Student: The target is Type II secretion system protein I from Serratia marcescens, with this sequence: MRSLSAIEAKTVALWVADNQLTLLQLDPRPPTLAWHSGTTVMAGETWHWRYRGRETSDAGMRAIAIEVRRDPQDRNALVEMLTYRALP

The starting design is a nanobody with this sequence: QVQLQESGGGLVQAGGSLRLSCAASGTIVSINSMGWYRQAPGKERELVAGILPRGITYYADSVKGRFTISRDNAKNTVYLQMNSLKPEDTAVYYCAVMPRGVLYLGGLADYWGQGTQVTVSS

Backbone model:
Amino acid sequence: MRSLSAIEAKTVALWVADNQLTLLQLDPRPPTLAWHSGTTVMAGETWHWRYRGRETSDAGMRAIAIEVRRDPQDRNALVEMLTYRALP
Amino acid sequence: QVQLQESGGGLVQAGGSLRLSCAASGTIVSINSMGWYRQAPGKERELVAGILPRGITYYADSVKGRFTISRDNAKNTVYLQMNSLKPEDTAVYYCAVMPRGVLYLGGLADYWGQGTQVTVSS
């Protein structure tokens, strides 16, 4: 059984990722293939995120990869996910 | 209640092939994001292959070109064809369900199977 603090941190990191993906879906331009990074304050802590577009096997679809870390120097993201959107 | 049952694991020599199956109940594999994860001893679970409702696939770099994910909607079953197996592919393989349109690359999923052991000998 993992500690509640580890579960809570992953939960908040998921909220940070969802928030960034929502903002990206509001932008009519798909993200480029380059990494873009920033921070978000949530639940009293500063969370470090980065995202990029990734090509998929479907030319009409673009993936958005996002990573969220509590410490920007961590090698492994606390949350790493892909979501998908249609290209215009 | 979602249930996922993996099968097809076993012992195989390096360079060999295995086909894993994941029979699902309580969910429909054609409308959810489905994935195969693996966990080697002492390591975290990682996504090795994923498939989205519209058939878009994802593969981890370590397995790209060797593994193929597919599904049979009539049998409500997801497959992982593993070719050119290497000892580093040795792990417990898990089938997982994720929200539509999403693949978690780490060990986060809505539902997991119990896992099937794959052991690749040199």
């Amino acid at each position: 059984m993992r500690s509640l603090s580890a579960i809570e941190a992953k939960t908040v990191a998921l909220w940070v990722a969802d928030n960034q993906l929502t903002l990206l879906q509001l932008d009519p331009r798909p993200p480029t293939l380059a990494w873009h990074s920033g921070t978000t304050v949530m639940a009293g802590e500063t969370w470090h995120w980065r995202y990029r577009g990734r090509e998929t096997s479907d030319a009409g679809m673009r993936a958005i990869a996002i990573e969220v870390r509590r410490d920007p120097q961590d090698r492994n993201a606390l949350v790493e996910m892909l979501t998908y959107r249609a290209l215009p | 209640q979602v249930q996922l049952q993996e099968s097809g694991g076993g012992l195989v020599q390096a360079g060999g092939s295995l086909r894993l199956s994941c029979a699902a109940s309580g969910t429909i594999v054609s409308i959810n994001s489905m994935g195969w994860y693996r966990q080697a001893p002492g390591k975290e679970r990682e996504l090795v292959a994923g498939i989205l409702p519209r058939g878009i696939t994802y593969y981890a770099d370590s397995v790209k070109g060797r593994f193929t994910i597919s599904r049979d909607n009539a049998k409500n079953t997801v497959y992982l064809q593993m070719n050119s197996l290497k000892p580093e592919d040795t792990a417990v393989y898990y089938c997982a369900v994720m929200p539509r349109g999403v693949l978690y690359l780490g060990g986060l999923a809505d539902y997991w199977g119990q896992g099937t052991q794959v052991t690749v000998s040199s």

How does it sit on the target?

Tutor: Every structure and outcome here is computed, and nothing about binding has been measured. Numbering is sequential along each chain, without an antibody scheme.

The binder's CDR3 runs alongside a target strand. Binder G101, L103 and L105 form backbone hydrogen bonds with target Y84, L82 and E80, respectively, and G101 also bonds to target T83. Among the side chains, binder L103 rests on target L82 and Y84, and L105 on target E80 and L82. Binder V102 and Y104 meet target M81, while L108 reaches L14 on a target helix.

In CDR2, binder L52 touches target Y84, Y58 touches target L82, and I56 lies against target T56, D58, M61 and Y84. This design is the current lead, and each variant is built on the lead and compared with it.

Student: What does the binder edit L103M do?

Tutor: Predicted binding is weaker. Leucine covers target L82 and Y84, whereas the methionine variant cannot be placed with confidence. Both residues are hydrophobic, so the loss may reflect methionine's different shape and greater flexibility.

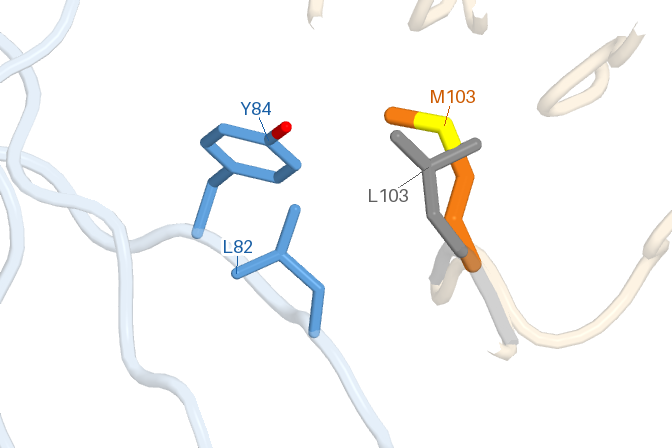
L103M beside target L82 and Y84, with the old side chain gray, the new one orange and target residues blue. Only one of the repeated predictions is pictured each time, with dashes for its possible hydrogen bonds; the text follows the consensus of the predictions, so the two can differ.

Student: And L103V?

Tutor: It is inferior by the score, and no reliable pose emerges. Valine is branched like leucine but a carbon shorter, so it may fall short of target L82 and Y84. Hydrophobicity alone seems insufficient here.

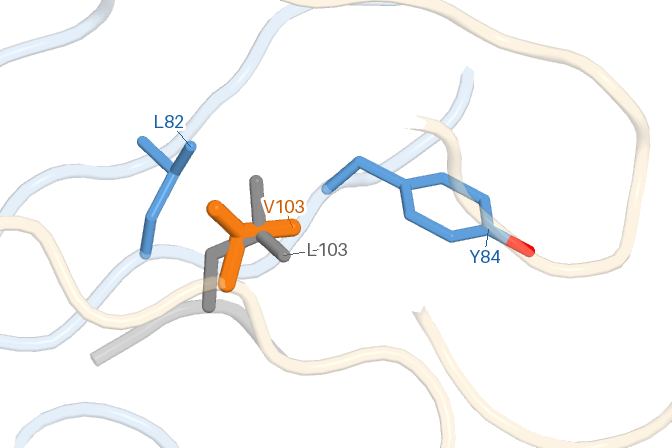
L103V with target L82 and Y84.

Student: What about Y104G, the next position along?

Tutor: Computed binding goes down. Glycine removes the ring that lies against target M81, and the binder's placement becomes uncertain. Lost packing and a looser CDR3 backbone are both plausible causes.

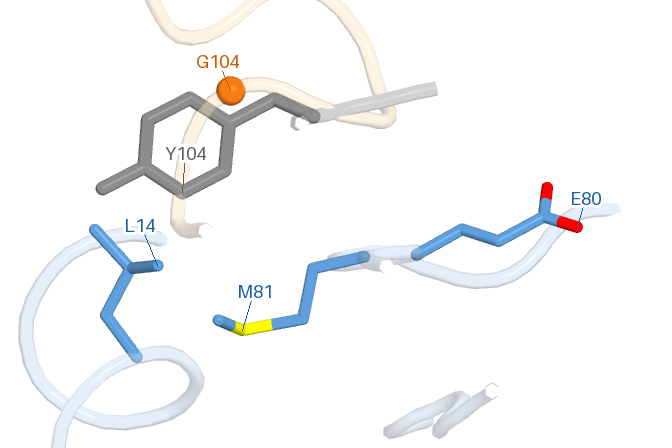
Y104G laid onto the earlier design's pose, with target L14, E80 and M81.

Student: How does G101V fare?

Tutor: The calculation disfavors it. Glycine's backbone bonds to target T83 and Y84, but with valine there is no trustworthy pose to compare. Branching right beside the backbone may suit this position poorly.

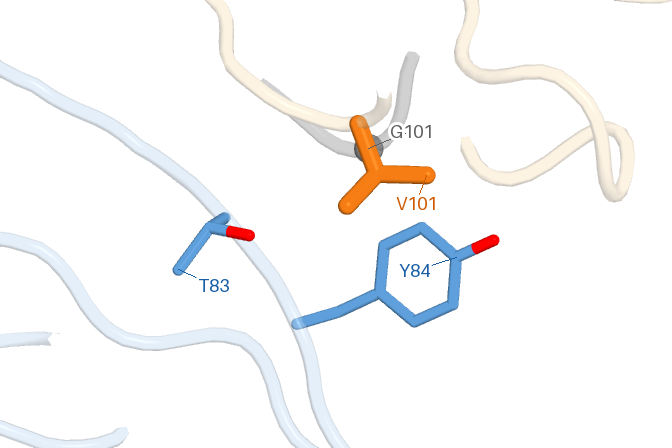
G101V near target T83 and Y84.

Student: And L108F, later in CDR3?

Tutor: Predicted binding is about the same, so the edit is not kept. The larger ring retains leucine's contact with target L14 and adds K10 and V79, but binder L103 stops packing against target L82. The gains and the loss may cancel.

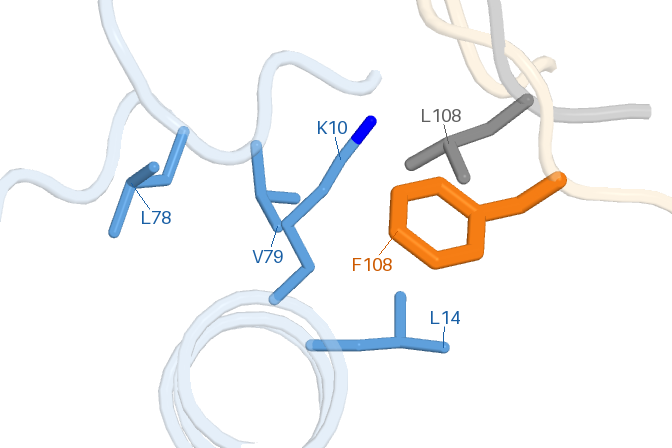
L108F among target K10, L14, L78 and V79.

Student: What happens with S33A, in CDR1?

Tutor: The modelled interaction gets weaker, and the pose is uncertain. Binder S33 has no steady contact with the target, so the contacts do not explain why removing its hydroxyl matters.

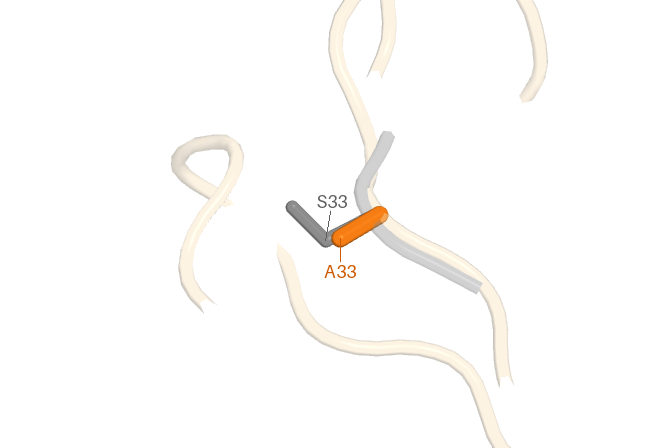
S33A laid onto the earlier design's pose, with no target residue close enough to draw.

Student: Back in CDR3, what does L105V give?

Tutor: Weaker predicted binding. Leucine pairs with the backbone of target E80 and lies over E80 and L82, while the valine variant has no dependable placement. The shorter side chain may cover that stretch of strand less well.

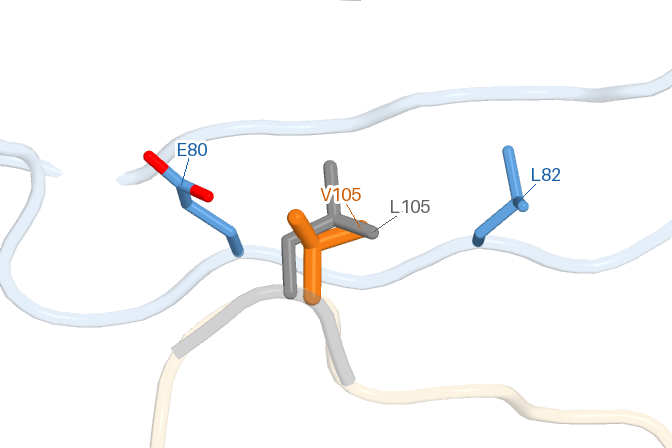
L105V beside target E80 and L82.

Student: And Y58P, in CDR2?

Tutor: This variant is inferior by the score and lacks a convincing pose. The ring that meets target L82 is gone. Proline also restricts the backbone and has no amide hydrogen to donate, so it may disturb the binder's own structure.

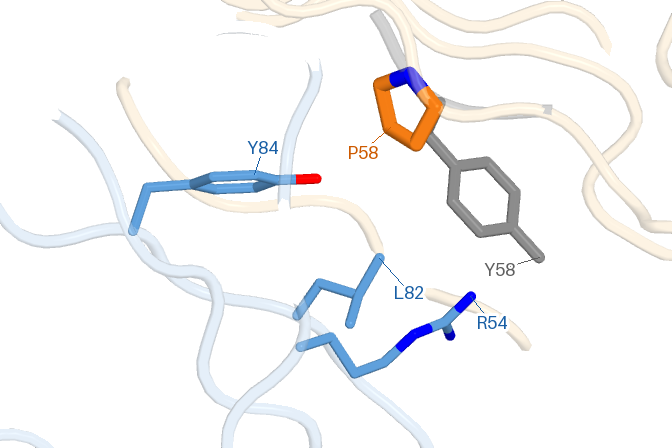
Y58P overlaid on the earlier design's pose, with target R54, L82 and Y84.

Student: What does Y104E do?

Tutor: Computed binding goes down, with no reliable placement. Charged glutamate is probably a poor replacement for tyrosine against the nonpolar side chain of target M81. Together with Y104G, this suggests that the ring matters.

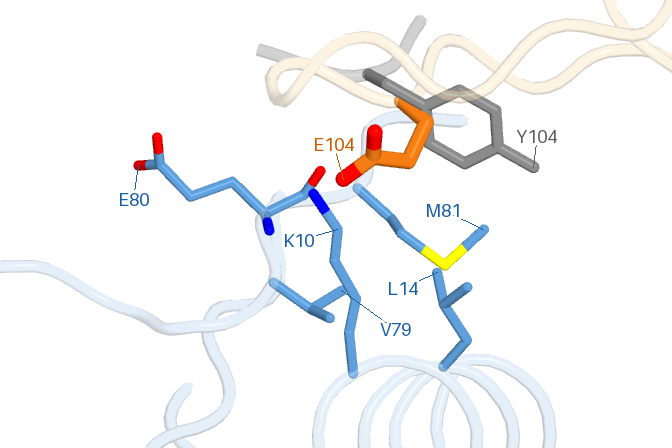
Y104E with target K10, L14, V79, E80 and M81.

Student: How about L52I, in CDR2?

Tutor: Predicted binding is far stronger, and this variant becomes the current lead. Isoleucine touches target Y84 just as leucine does, while binder L103 loses its packing against target L82. Moving the branch point may improve the fit, but the contacts do not explain so large a gain.

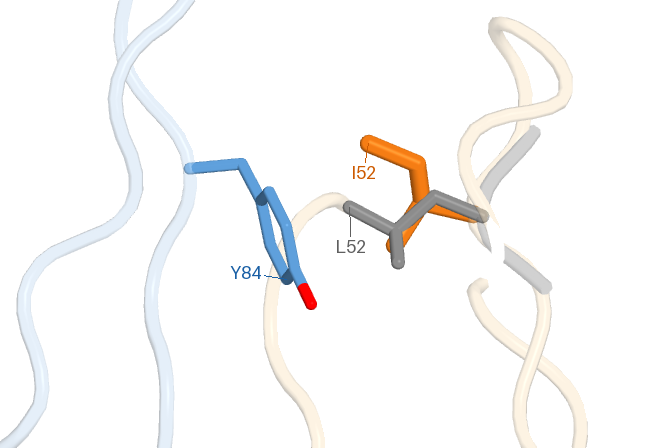
L52I against target Y84.

Student: With I52 in place, what does G101M/L105N do?

Tutor: It is heavily disfavored by the calculation, and the pose is unresolved. In the current lead, binder G101 bonds to target Y84, and L105 covers target E80, M81 and L82. Polar asparagine may suit that surface badly, but its effect cannot be separated from methionine's.

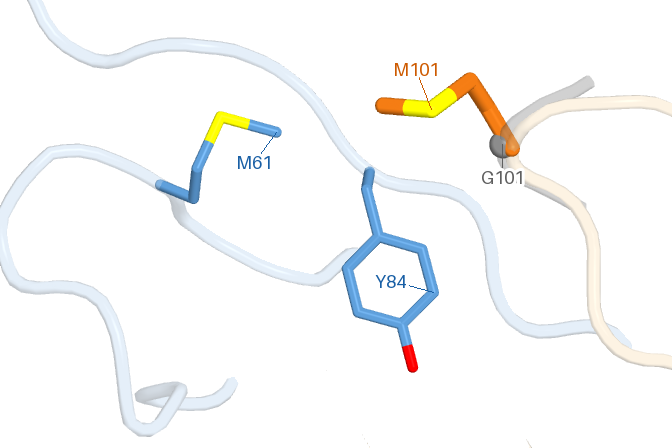
G101M near target M61 and Y84.

Student: And G106N?

Tutor: Computed binding is essentially unchanged, so the current lead stays. Glycine only grazes target E80, whereas asparagine hydrogen-bonds to the backbone of target A77, L78 and E80 and packs against V79 and E80. Those bonds may only repay the cost of taking polar groups out of water.

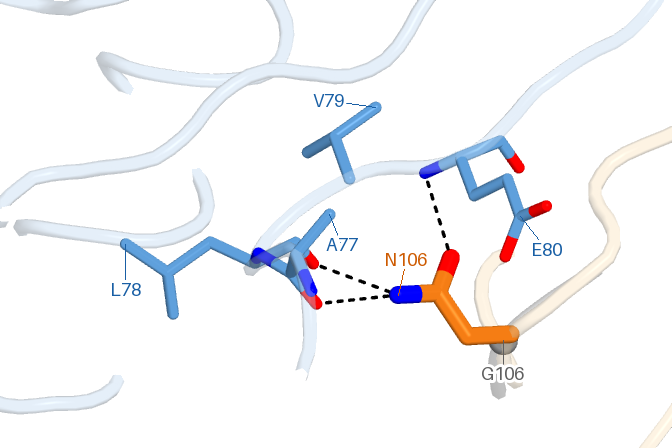
G106N beside target A77, L78, V79 and E80.

Student: What comes of G101W?

Tutor: The modelled interaction gets stronger, and W101 joins I52 in the current lead. The backbone bond to target Y84 remains, and the indole now rests on target M61 and Y84. Unlike valine, tested before L52I, tryptophan branches farther from the backbone and offers a broad, flat face, which may explain the difference.

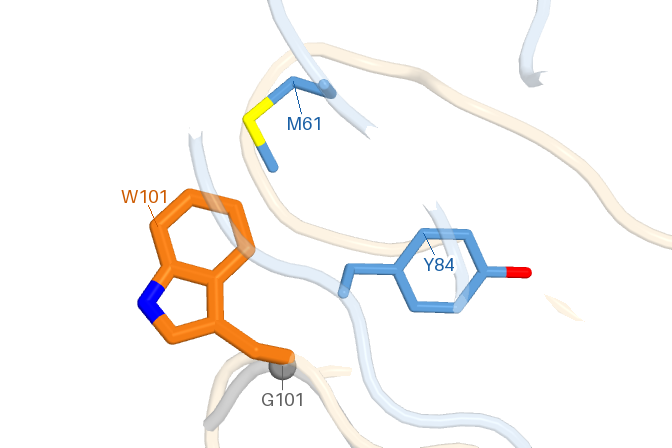
G101W with target M61 and Y84.

Student: What about G106N/G107D on that design?

Tutor: It is superior by the score, and both edits are carried forward. Binder N106 again bonds to the backbone of target A77, L78 and E80. Where G107 has no steady contact, D107 bonds through its own backbone to target K10, and binder L108 gains packing against target K10 and V79.

An acidic residue near lysine is chemically reasonable, and replacing two glycines may steady the loop. Still, D107 cannot take sole credit, because the neutral result for G106N comes from a design without W101.

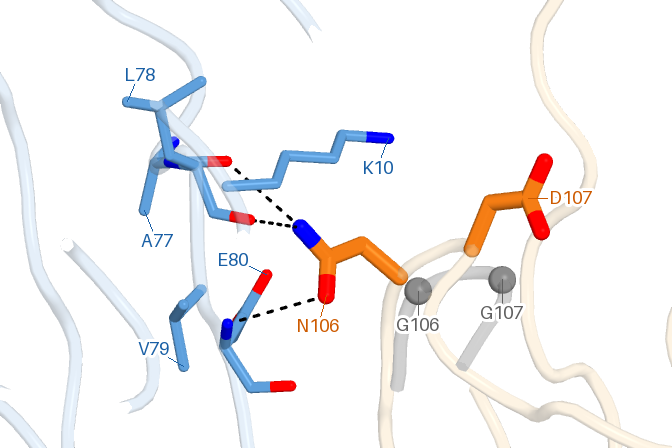
G106N/G107D with target K10, A77, L78, V79 and E80.

Student: How does V102F/L108S compare?

Tutor: Computed binding drops sharply. Binder F102 keeps valine's contact with target M81 and adds L21 and T83. Binder S108 trades leucine's packing on target K10 and V79 for a hydrogen bond to K10 and contact with L14.

Elsewhere, binder W101 gains a backbone bond to target T83 but stops packing on Y84, and binder N106 stops packing on target E80. Crowding by phenylalanine or the loss of leucine could be shifting the loop, but neither edit is isolated.

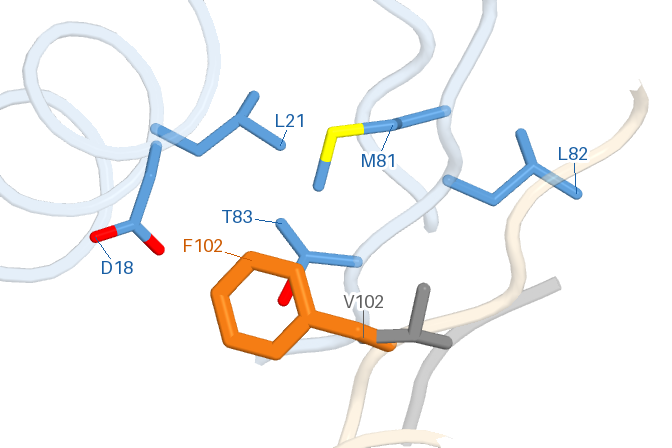
V102F among target D18, L21, M81, L82 and T83.

Student: And W101G/V102S?

Tutor: Predicted binding is much weaker. Binder G101 keeps the backbone bond to target Y84, and both new residues bond to target T83. However, tryptophan's packing on target M61 and Y84 disappears, as does valine's on M81. Undoing G101W probably explains part of the drop, and the new polar bonds apparently cannot replace the nonpolar contact.

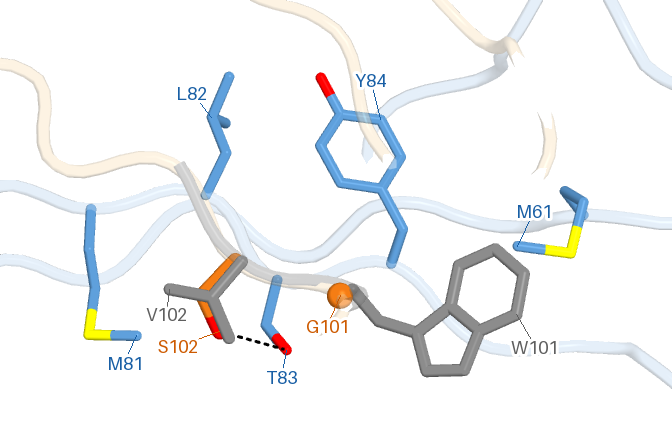
W101G/V102S with target M61, M81, L82, T83 and Y84.

Student: What does I56V/Y104N do?

Tutor: It is far inferior by the score, and no credible pose remains. Valine trims the side chain lying against target T56, D58, M61 and Y84, while asparagine removes the ring on target M81. The other losses at binder position 104 make Y104N suspect, but I56V may contribute too.

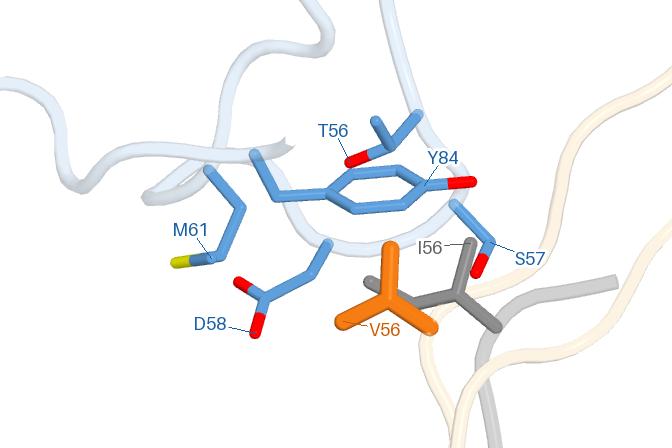
I56V beside target T56, S57, D58, M61 and Y84.

Student: What about L103K?

Tutor: The modelled interaction gets far weaker, and the binder's position is uncertain. Leucine pairs with the backbone of target L82 and rests on Y84. Lysine brings a flexible, charged chain to that largely nonpolar spot. As with methionine and valine, losing leucine's shape may also matter.

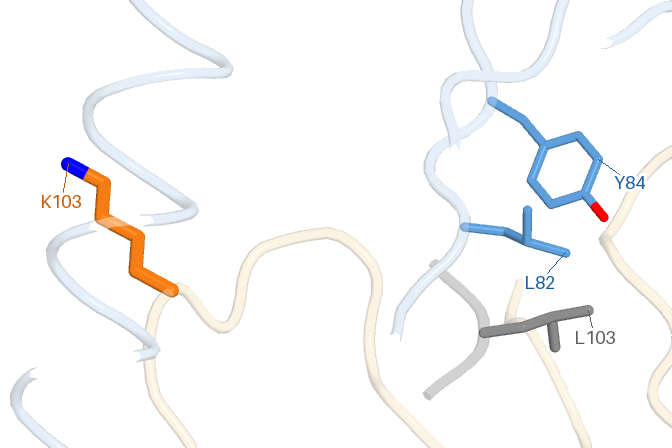
L103K laid onto the earlier design's pose, with target L82 and Y84.

Student: And L105F?

Tutor: The calculation disfavors it. Phenylalanine keeps the backbone bond to target E80 and the packing on E80 and L82, but loses M81. Binder D107 gains a salt bridge with target K10, which evidently does not compensate. With valine also inferior, this site seems to prefer leucine's size and shape.

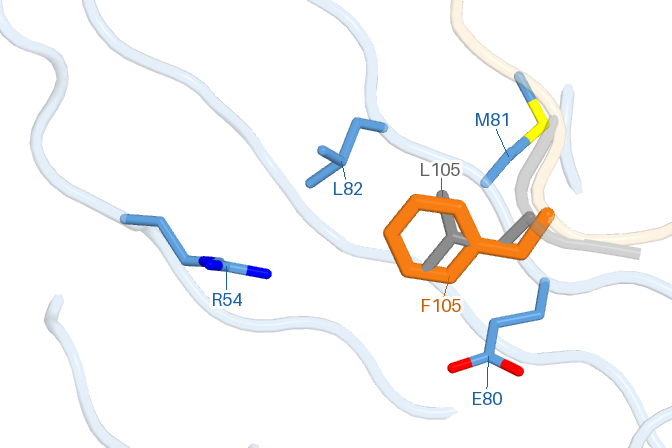
L105F with target R54, E80, M81 and L82.

Student: Which design comes out best overall?

Tutor: The one carrying L52I/G101W/G106N/G107D: QVQLQESGGGLVQAGGSLRLSCAASGTIVSINSMGWYRQAPGKERELVAGIIPRGITYYADSVKGRFTISRDNAKNTVYLQMNSLKPEDTAVYYCAVMPRWVLYLNDLADYWGQGTQVTVSS

Its predicted binding is far stronger than the starting design's, and its interface is modelled with confidence. Binder R54, though unedited, also forms a salt bridge with target D58 and touches target M61.

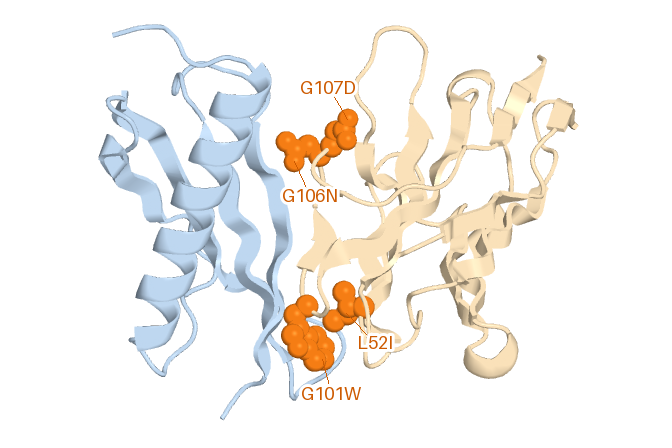
The whole final complex, with the target pale blue, the binder pale orange and side chains that differ from the start as orange spheres.

Student: So what does this target want from a binder?

Tutor: The predictions favor a CDR3 whose backbone at 101, 103 and 105 pairs with target Y84, L82 and E80, with well-fitting nonpolar side chains around it. On the binder, that means tryptophan at 101, leucine at 103 and 105, and tyrosine at 104. Valine at 102 also looks suitable, though it is only replaced alongside other edits.

In CDR2, they favor isoleucine at 52 against target Y84, with binder I56 and Y58 retained. Polar residues fit as the binder pair N106 and D107, beside the target backbone from A77 to E80 and target K10.

They disfavor charge at binder 103 or 104, removing the ring at 104, reshaping the leucines at 103 and 105, valine at 101, proline at 58 and alanine at 33. Extra contacts alone do not ensure stronger predicted binding, and the favored designs keep their packing on target M61, M81 and Y84.